Engineer: The binder covers a helical stretch and neighbouring loops on a cyanobacterial sugar ABC transporter permease, possibly just one domain of it.

The target sequence is: MKVTISLNDPDLSDEALQRYVEALVPQVKEVDGVEDATLVPFNQALAVAGMTPKSVGGFLIGAMQAEVNFENIGKLWNFLKDRLANKSLEAAFEAPDGRKFTGKANNQEDFEFLMQQAEEFFKA

The starting antibody Fv is: VH: QVQLVQSGAELKKPGASVKLSCKASGYTFTKDVISWVKQATGQGLEWIGEIIPALDDTYYNEKFKGRATLTADKSTSTAYMELRSLRSEDSAVYFCARIGSPSAMDIWGTGTTVTVSS VL: DIQMTQSPSSLSASVGDRVTITCKASDHIYNYLAWYQQKPGQAPRLLISGGNKLHTGVPSRFSGSGTGKDYTLTISSLQPEDFATYYCQQLYGISVTFGGGTKVEIK

Computed backbone of the complex, before any changes:
Amino acid sequence: MKVTISLNDPDLSDEALQRYVEALVPQVKEVDGVEDATLVPFNQALAVAGMTPKSVGGFLIGAMQAEVNFENIGKLWNFLKDRLANKSLEAAFEAPDGRKFTGKANNQEDFEFLMQQAEEFFKA
Amino acid sequence: QVQLVQSGAELKKPGASVKLSCKASGYTFTKDVISWVKQATGQGLEWIGEIIPALDDTYYNEKFKGRATLTADKSTSTAYMELRSLRSEDSAVYFCARIGSPSAMDIWGTGTTVTVSS
Amino acid sequence: DIQMTQSPSSLSASVGDRVTITCKASDHIYNYLAWYQQKPGQAPRLLISGGNKLHTGVPSRFSGSGTGKDYTLTISSLQPEDFATYYCQQLYGISVTFGGGTKVEIK
């Protein structure tokens, strides 16, 4: 399953946000059940509804993409929740059959609601 | 005008510690990354690590991990680098720099010379 | 860590010469590359960011090019003030690494 996550933090410059995400990518790779994680190419990100497109070096600023085992997606979310305090999140999920789910979260309660919706989307 | 003003030269004995300061002005200190770079006399540039002051997040070159500590004081817009267990190989000029352009350190401090001698 | 191999380590040139300096990364760095100029006793000065973006206030005789792992700094017509040491730097990985430097000397 492919998960694309775009972060926004009004307290950071675009450059600082991108350095933060670059540091997160290898940590996400270490999460149990994550097979790969990368920065998101800008042209690929334009297909994700609800994302705010900005780029540096051909990559979407504030964005990462992970290949994750569906059974372990909760571990990925718990890891991100611990790291993303006070940041807004835009996320896109792609099911193996090609269905896409997108959503936004601007606070902790939105974050948890978005994750509940994503889990129900994948149960189908 | 954007500036990074660094503390004065330091003379230390082996085994001591040093704490260098880097005061920012002319921009919002907490929004950008502060990086630290070592240059020994006649040598190239070596990255020590960086701090994101808004998050208090630090990342270190493995070579310096365990000896270097990066901190920031948001109220004074000042970054600090402490280097412990000094040895003669630590004699160098130490720069702070802001990462404020895409993929680049766009503002550099003037450097602090640290001399470690017996 | 991504290693940066910079060449040459030094060169001699005359005013008006075209000078080319190269950096090779050990892995793809996706234009997360900067070029710096440093004169003795001074801090480095940013010339080029993002592989090819001229920094504000830098003369247009400086240019950057390259993609993937291979990057080039070019000085189209060397001036007296351009005799200095030049460094490349990658900022794609968590660990920042610099090239070994290229000293440009008067012939």

Analyst: Structures and outcomes here are computed, so "better" reflects a predicted interface and never a measured affinity. Numbering is sequential along each chain. H: and L: mark the binder's heavy and light chains, and target residues have no prefix.

Engineer: What do H:Ser101Thr and L:Gly93Gln do together? The serine grazes Glu15, and the glycine backbone hydrogen-bonds to Arg19.

Analyst: Predicted binding is improved, and this mutant becomes the parent sequence. Both contacts persist, so they don't explain the gain, and neither substitution can take sole credit.

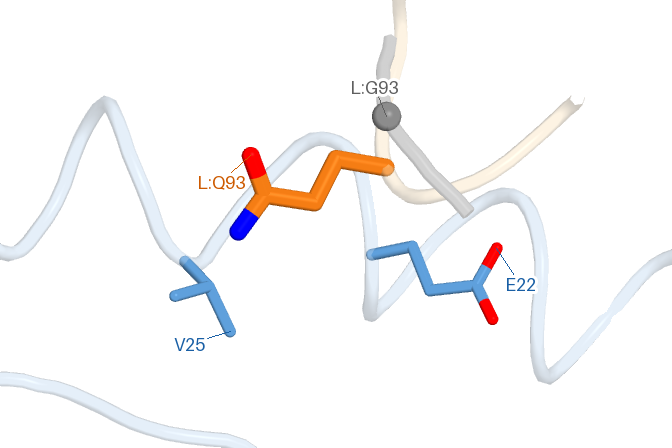
L:Gly93Gln near Glu22 and Val25, with the old side chain gray, the new one orange and target residues blue. Throughout, dashed lines are the polar contacts of just the one model drawn; the text goes by what most predictions agree on, which may be fewer bonds.

Engineer: H:Ile99, in CDR-H3, rests against Arg19. What about H:Ile99Gln?

Analyst: It is a poorer predicted binder. Glutamine hydrogen-bonds to Arg19, but the L:Leu91 backbone stops doing so. Trading nonpolar packing for a polar partner may unsettle the arginine.

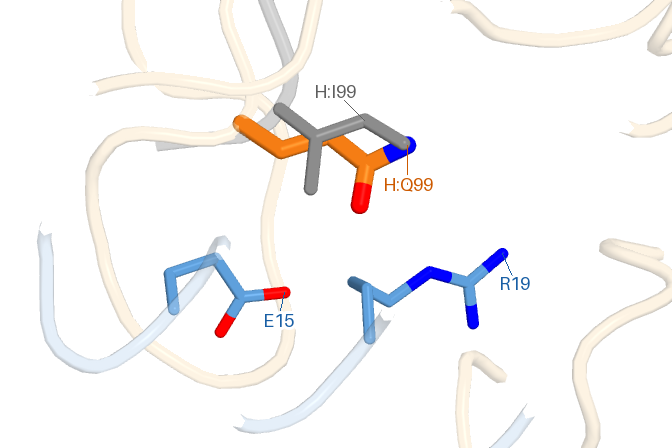
H:Ile99Gln with Glu15 and Arg19.

Engineer: And L:Asn31Val, where the CDR-L1 asparagine only brushes Val56?

Analyst: Predicted binding is reduced. Valine settles against Gly57, which offers no obvious explanation. Perhaps its branched side chain suits the loop's shape less well.

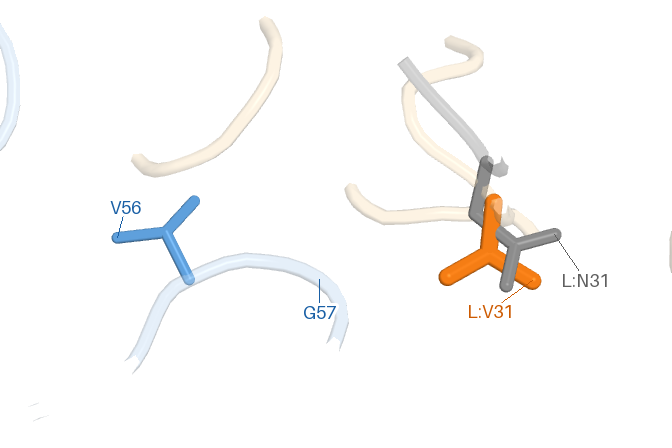
L:Asn31Val with Val56 and Gly57.

Engineer: H:Thr101 lies at the edge of Glu15. How does H:Thr101Arg fare?

Analyst: This mutant is a poorer predicted binder. Arginine forms no salt bridge with Glu15, and L:Leu91 loses its packing against Arg19. The long, charged side chain may disturb its neighbours.

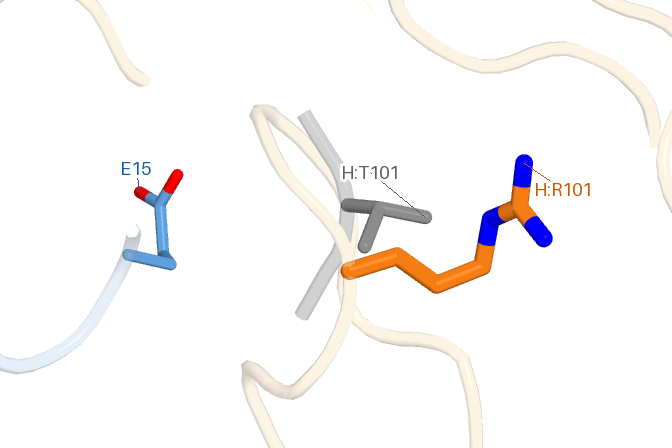
H:Thr101Arg with Glu15.

Engineer: In CDR-H2, H:Leu55 nestles against Leu12, Tyr20 and Lys87, and its backbone hydrogen-bonds to Lys87. What happens with H:Leu55Asp?

Analyst: Predicted binding is sharply reduced, with no reliable placement of the binder. Despite the nearby lysine, this patch is largely hydrophobic, and covering a carboxylate there is probably costly.

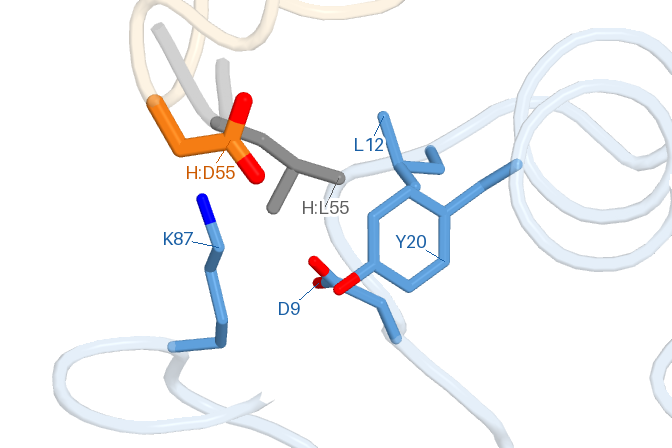
H:Leu55Asp, overlaid on the parent's pose, with Asp9, Leu12, Tyr20 and Lys87.

Engineer: Take H:Thr101Ile, L:Tyr30Arg, L:Tyr32Phe and L:Leu91Phe together. H:Thr101 skims Glu15, and L:Tyr30 leans on Phe59. L:Tyr32 hydrogen-bonds to Ser55 and covers Val56 and Gly57, while L:Leu91 holds Arg19 through packing and a backbone bond.

Analyst: The result is a far poorer predicted binder whose position is uncertain. Losing the L:Tyr32 hydroxyl or crowding Arg19 could matter, but the substitutions can't be separated.

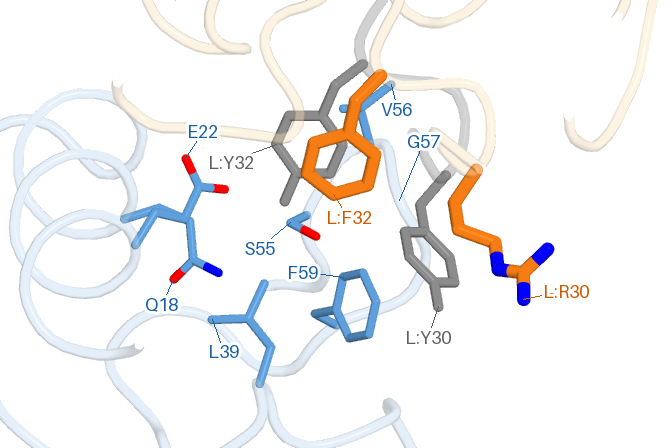
L:Tyr32Phe and L:Tyr30Arg, overlaid on the parent's pose, with Gln18, Glu22, Leu39, Ser55, Val56, Gly57 and Phe59.

Engineer: L:Val96, in CDR-L3, makes only glancing contact with Arg19. What about L:Val96Lys?

Analyst: Predicted binding is greatly reduced, and no dependable complex emerges. Lysine probably brings both bulk and a repelling charge close to Arg19.

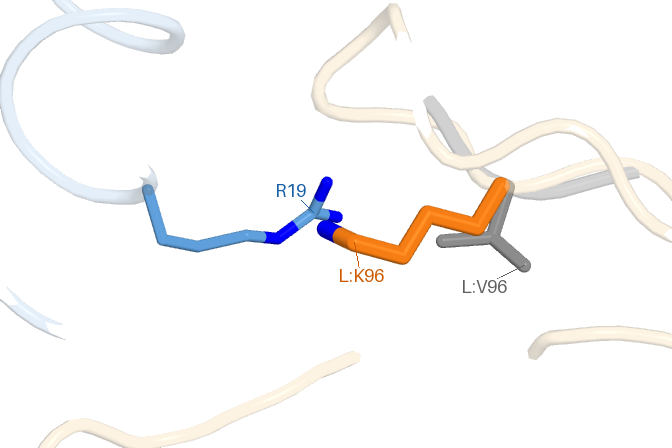
L:Val96Lys, overlaid on the parent's pose, with Arg19.

Engineer: Consider H:Lys31Tyr, H:Glu50Tyr, L:Asn31Gln and L:Gln93Glu. H:Lys31 bonds to Ser13 through its backbone, and H:Glu50 packs against Arg19 and forms a salt bridge with it. L:Asn31 brushes Val56, and the L:Gln93 backbone bonds to Arg19.

Analyst: This is a much poorer predicted binder, with no trustworthy binding arrangement. Removing the salt bridge is a plausible cause, though nothing isolates it.

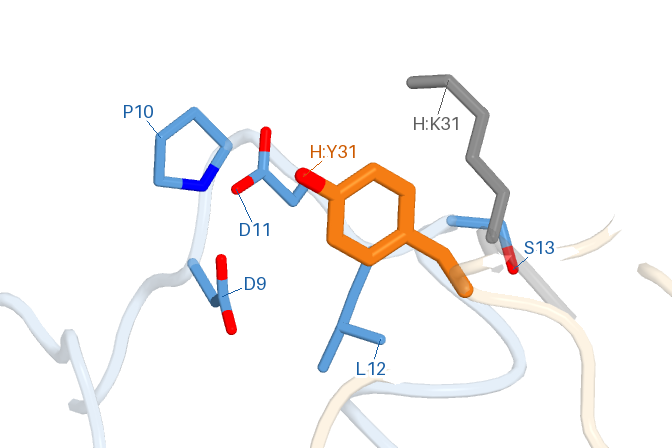
H:Lys31Tyr, overlaid on the parent's pose, with Asp9, Pro10, Asp11, Leu12 and Ser13.

Engineer: H:Asp57 lies against Tyr20 and forms salt bridges with Arg83 and Lys87. What does H:Asp57Glu do?

Analyst: It gives a better predicted binder, which becomes the parent sequence. Glutamate keeps those contacts and also packs against Lys87, while L:Ile94 gains packing against Arg19. The extra methylene probably lets the acid reach the basic pair more comfortably.

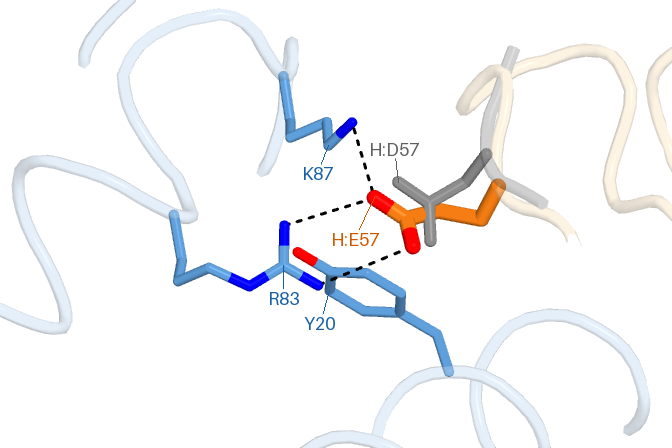
H:Asp57Glu with Tyr20, Arg83 and Lys87.

Engineer: How about H:Tyr59Ala, H:Gly100Ser, L:Tyr30Trp and L:Ile94Leu? H:Tyr59 touches Ala23, H:Gly100 has no lasting contact, and L:Tyr30 covers Gly57 and Phe59. L:Ile94 meets Ala23 and Arg19, with a backbone bond to the arginine.

Analyst: Predicted binding is about unchanged, so the parent sequence stays. Alanine loses Ala23, serine grazes Glu15, tryptophan keeps only Phe59, and leucine keeps only Ala23. CDR-L3 loosens around Arg19, while H:Ile99 packs against it and H:Ser103 bonds to Glu15. Gains and losses may cancel.

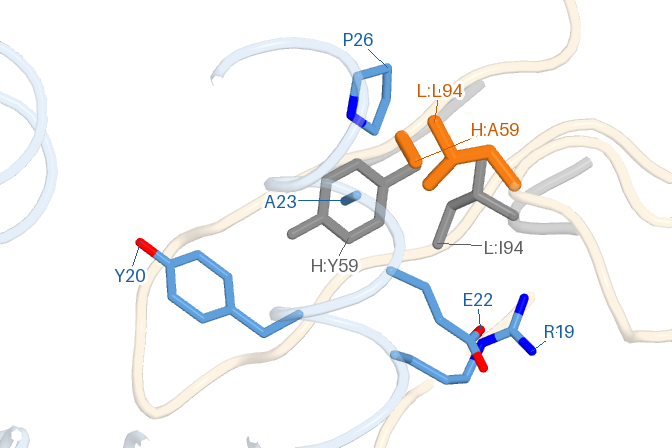
L:Ile94Leu and H:Tyr59Ala with Arg19, Tyr20, Glu22, Ala23 and Pro26.

Engineer: And L:Leu91Ile, where leucine presses on Arg19 and bonds to it through the backbone?

Analyst: Predicted binding is essentially unchanged, and the substitution isn't kept. Isoleucine preserves both interactions, suggesting that either aliphatic shape fits. L:Tyr32 gains a hydrogen bond to Glu22, while L:Tyr92 loses Phe59.

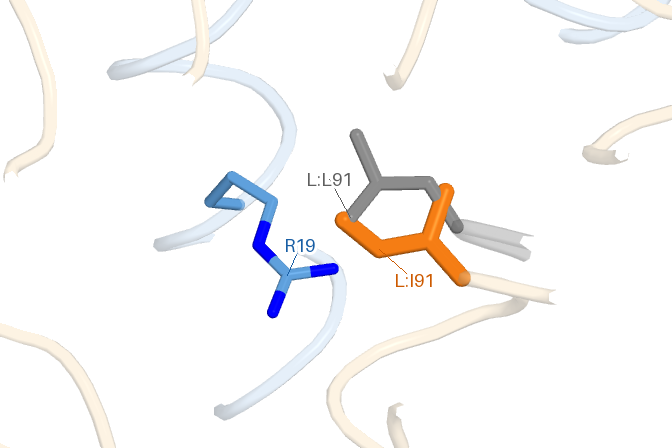
L:Leu91Ile with Arg19.

Engineer: What of H:Asp32His, H:Ala54Gly, H:Thr101Ser and H:Met105Phe? The aspartate hydrogen-bonds to Ser13, the alanine and threonine lightly touch Leu12 and Glu15 respectively, and the methionine makes no consistent contact.

Analyst: Predicted binding is improved, making this the parent sequence. Histidine packs against Ser13, and the other positions remain marginal or out of contact. H:Lys31 gains packing against Asp11, and H:Ile99 against Arg19. Removing an acid that starts out near Glu15 may ease repulsion, but the credit belongs to the group.

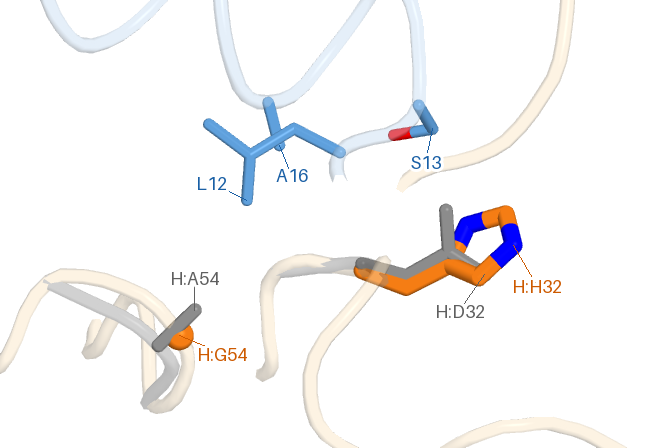
H:Asp32His and H:Ala54Gly with Leu12, Ser13 and Ala16.

Engineer: Suppose H:Ile99Gln is paired with H:Ser103His. The isoleucine now lies against Glu15 and Arg19, and the serine skims Glu15 and Val56.

Analyst: Predicted binding is roughly unchanged, so neither is carried forward. Both new residues hydrogen-bond to Glu15. Glutamine retains the packing, and histidine meets Glu15, Gln18 and Val56, but L:Leu91 stops packing against Arg19. Histidine might offset the cost glutamine shows alone, although the parent sequence also differs.

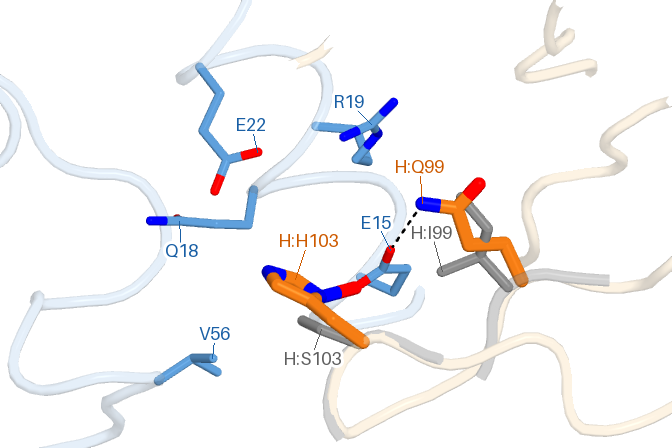
H:Ile99Gln and H:Ser103His with Glu15, Gln18, Arg19, Glu22 and Val56.

Engineer: What about H:Lys31Trp, H:Ser103Arg, L:Tyr30Leu and L:Leu91Glu? In that order, the old residues contact Asp11 and Ser13, Glu15 and Val56 lightly, Phe59, and Arg19.

Analyst: Predicted binding is strongly reduced. Tryptophan and leucine retain the old contacts. H:Arg103 forms salt bridges with Glu15 and Glu22 but sits near the like-charged Arg19. L:Glu91 pairs with Arg19 yet loses the backbone bond. Elsewhere, H:His32 loses Ser13, and both the H:Leu55 backbone bond and the H:Glu57 salt bridge to Lys87 disappear. The new ion pairs may come at the expense of overall fit.

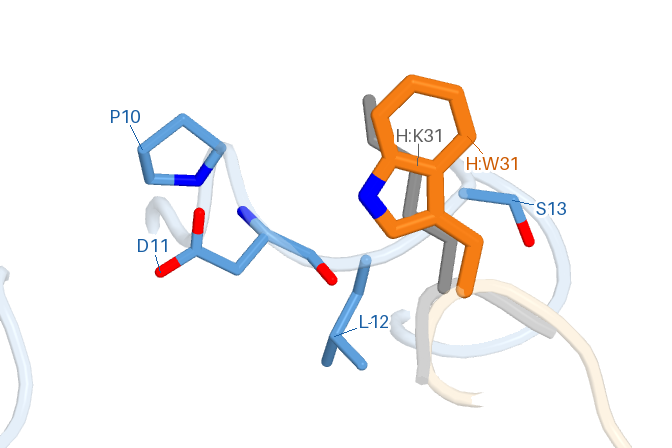
H:Lys31Trp with Pro10, Asp11, Leu12 and Ser13.

Engineer: Which design comes out best overall?

Analyst: The one carrying H:Asp32His, H:Ala54Gly, H:Asp57Glu, H:Met105Phe and L:Gly93Gln, with H:Ser101 restored. It is a far better predicted binder than the start, though its modelled interface is only moderately certain.

Its sequence is: VH: QVQLVQSGAELKKPGASVKLSCKASGYTFTKHVISWVKQATGQGLEWIGEIIPGLDETYYNEKFKGRATLTADKSTSTAYMELRSLRSEDSAVYFCARIGSPSAFDIWGTGTTVTVSS VL: DIQMTQSPSSLSASVGDRVTITCKASDHIYNYLAWYQQKPGQAPRLLISGGNKLHTGVPSRFSGSGTGKDYTLTISSLQPEDFATYYCQQLYQISVTFGGGTKVEIK

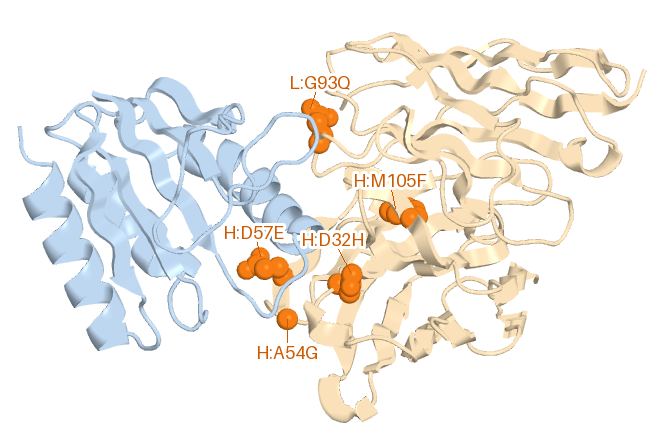
The final complex, with the target pale blue, the binder pale orange and side chains that differ from the start as orange spheres.

Engineer: So what does this target want from a binder?

Analyst: The predictions favor enclosing Arg19 with the acid of H:Glu50, aliphatic packing from H:Ile99, L:Leu91 and L:Ile94, and CDR-L3 backbone bonds. They favor hydrophobic H:Leu55 against Leu12 and Tyr20, and the longer acid H:Glu57 beside Arg83 and Lys87. At the edges, the best design has the H:Lys31 backbone and H:His32 on Ser13, and light-chain tyrosines over Val56, Gly57 and Phe59.

They disfavor aspartate at H:55, long positive side chains at H:101 or L:96, valine at L:31 and glutamine alone at H:99. Added hydrogen bonds or salt bridges bring no predicted benefit when the existing hold on Arg19 or Lys87 is disturbed.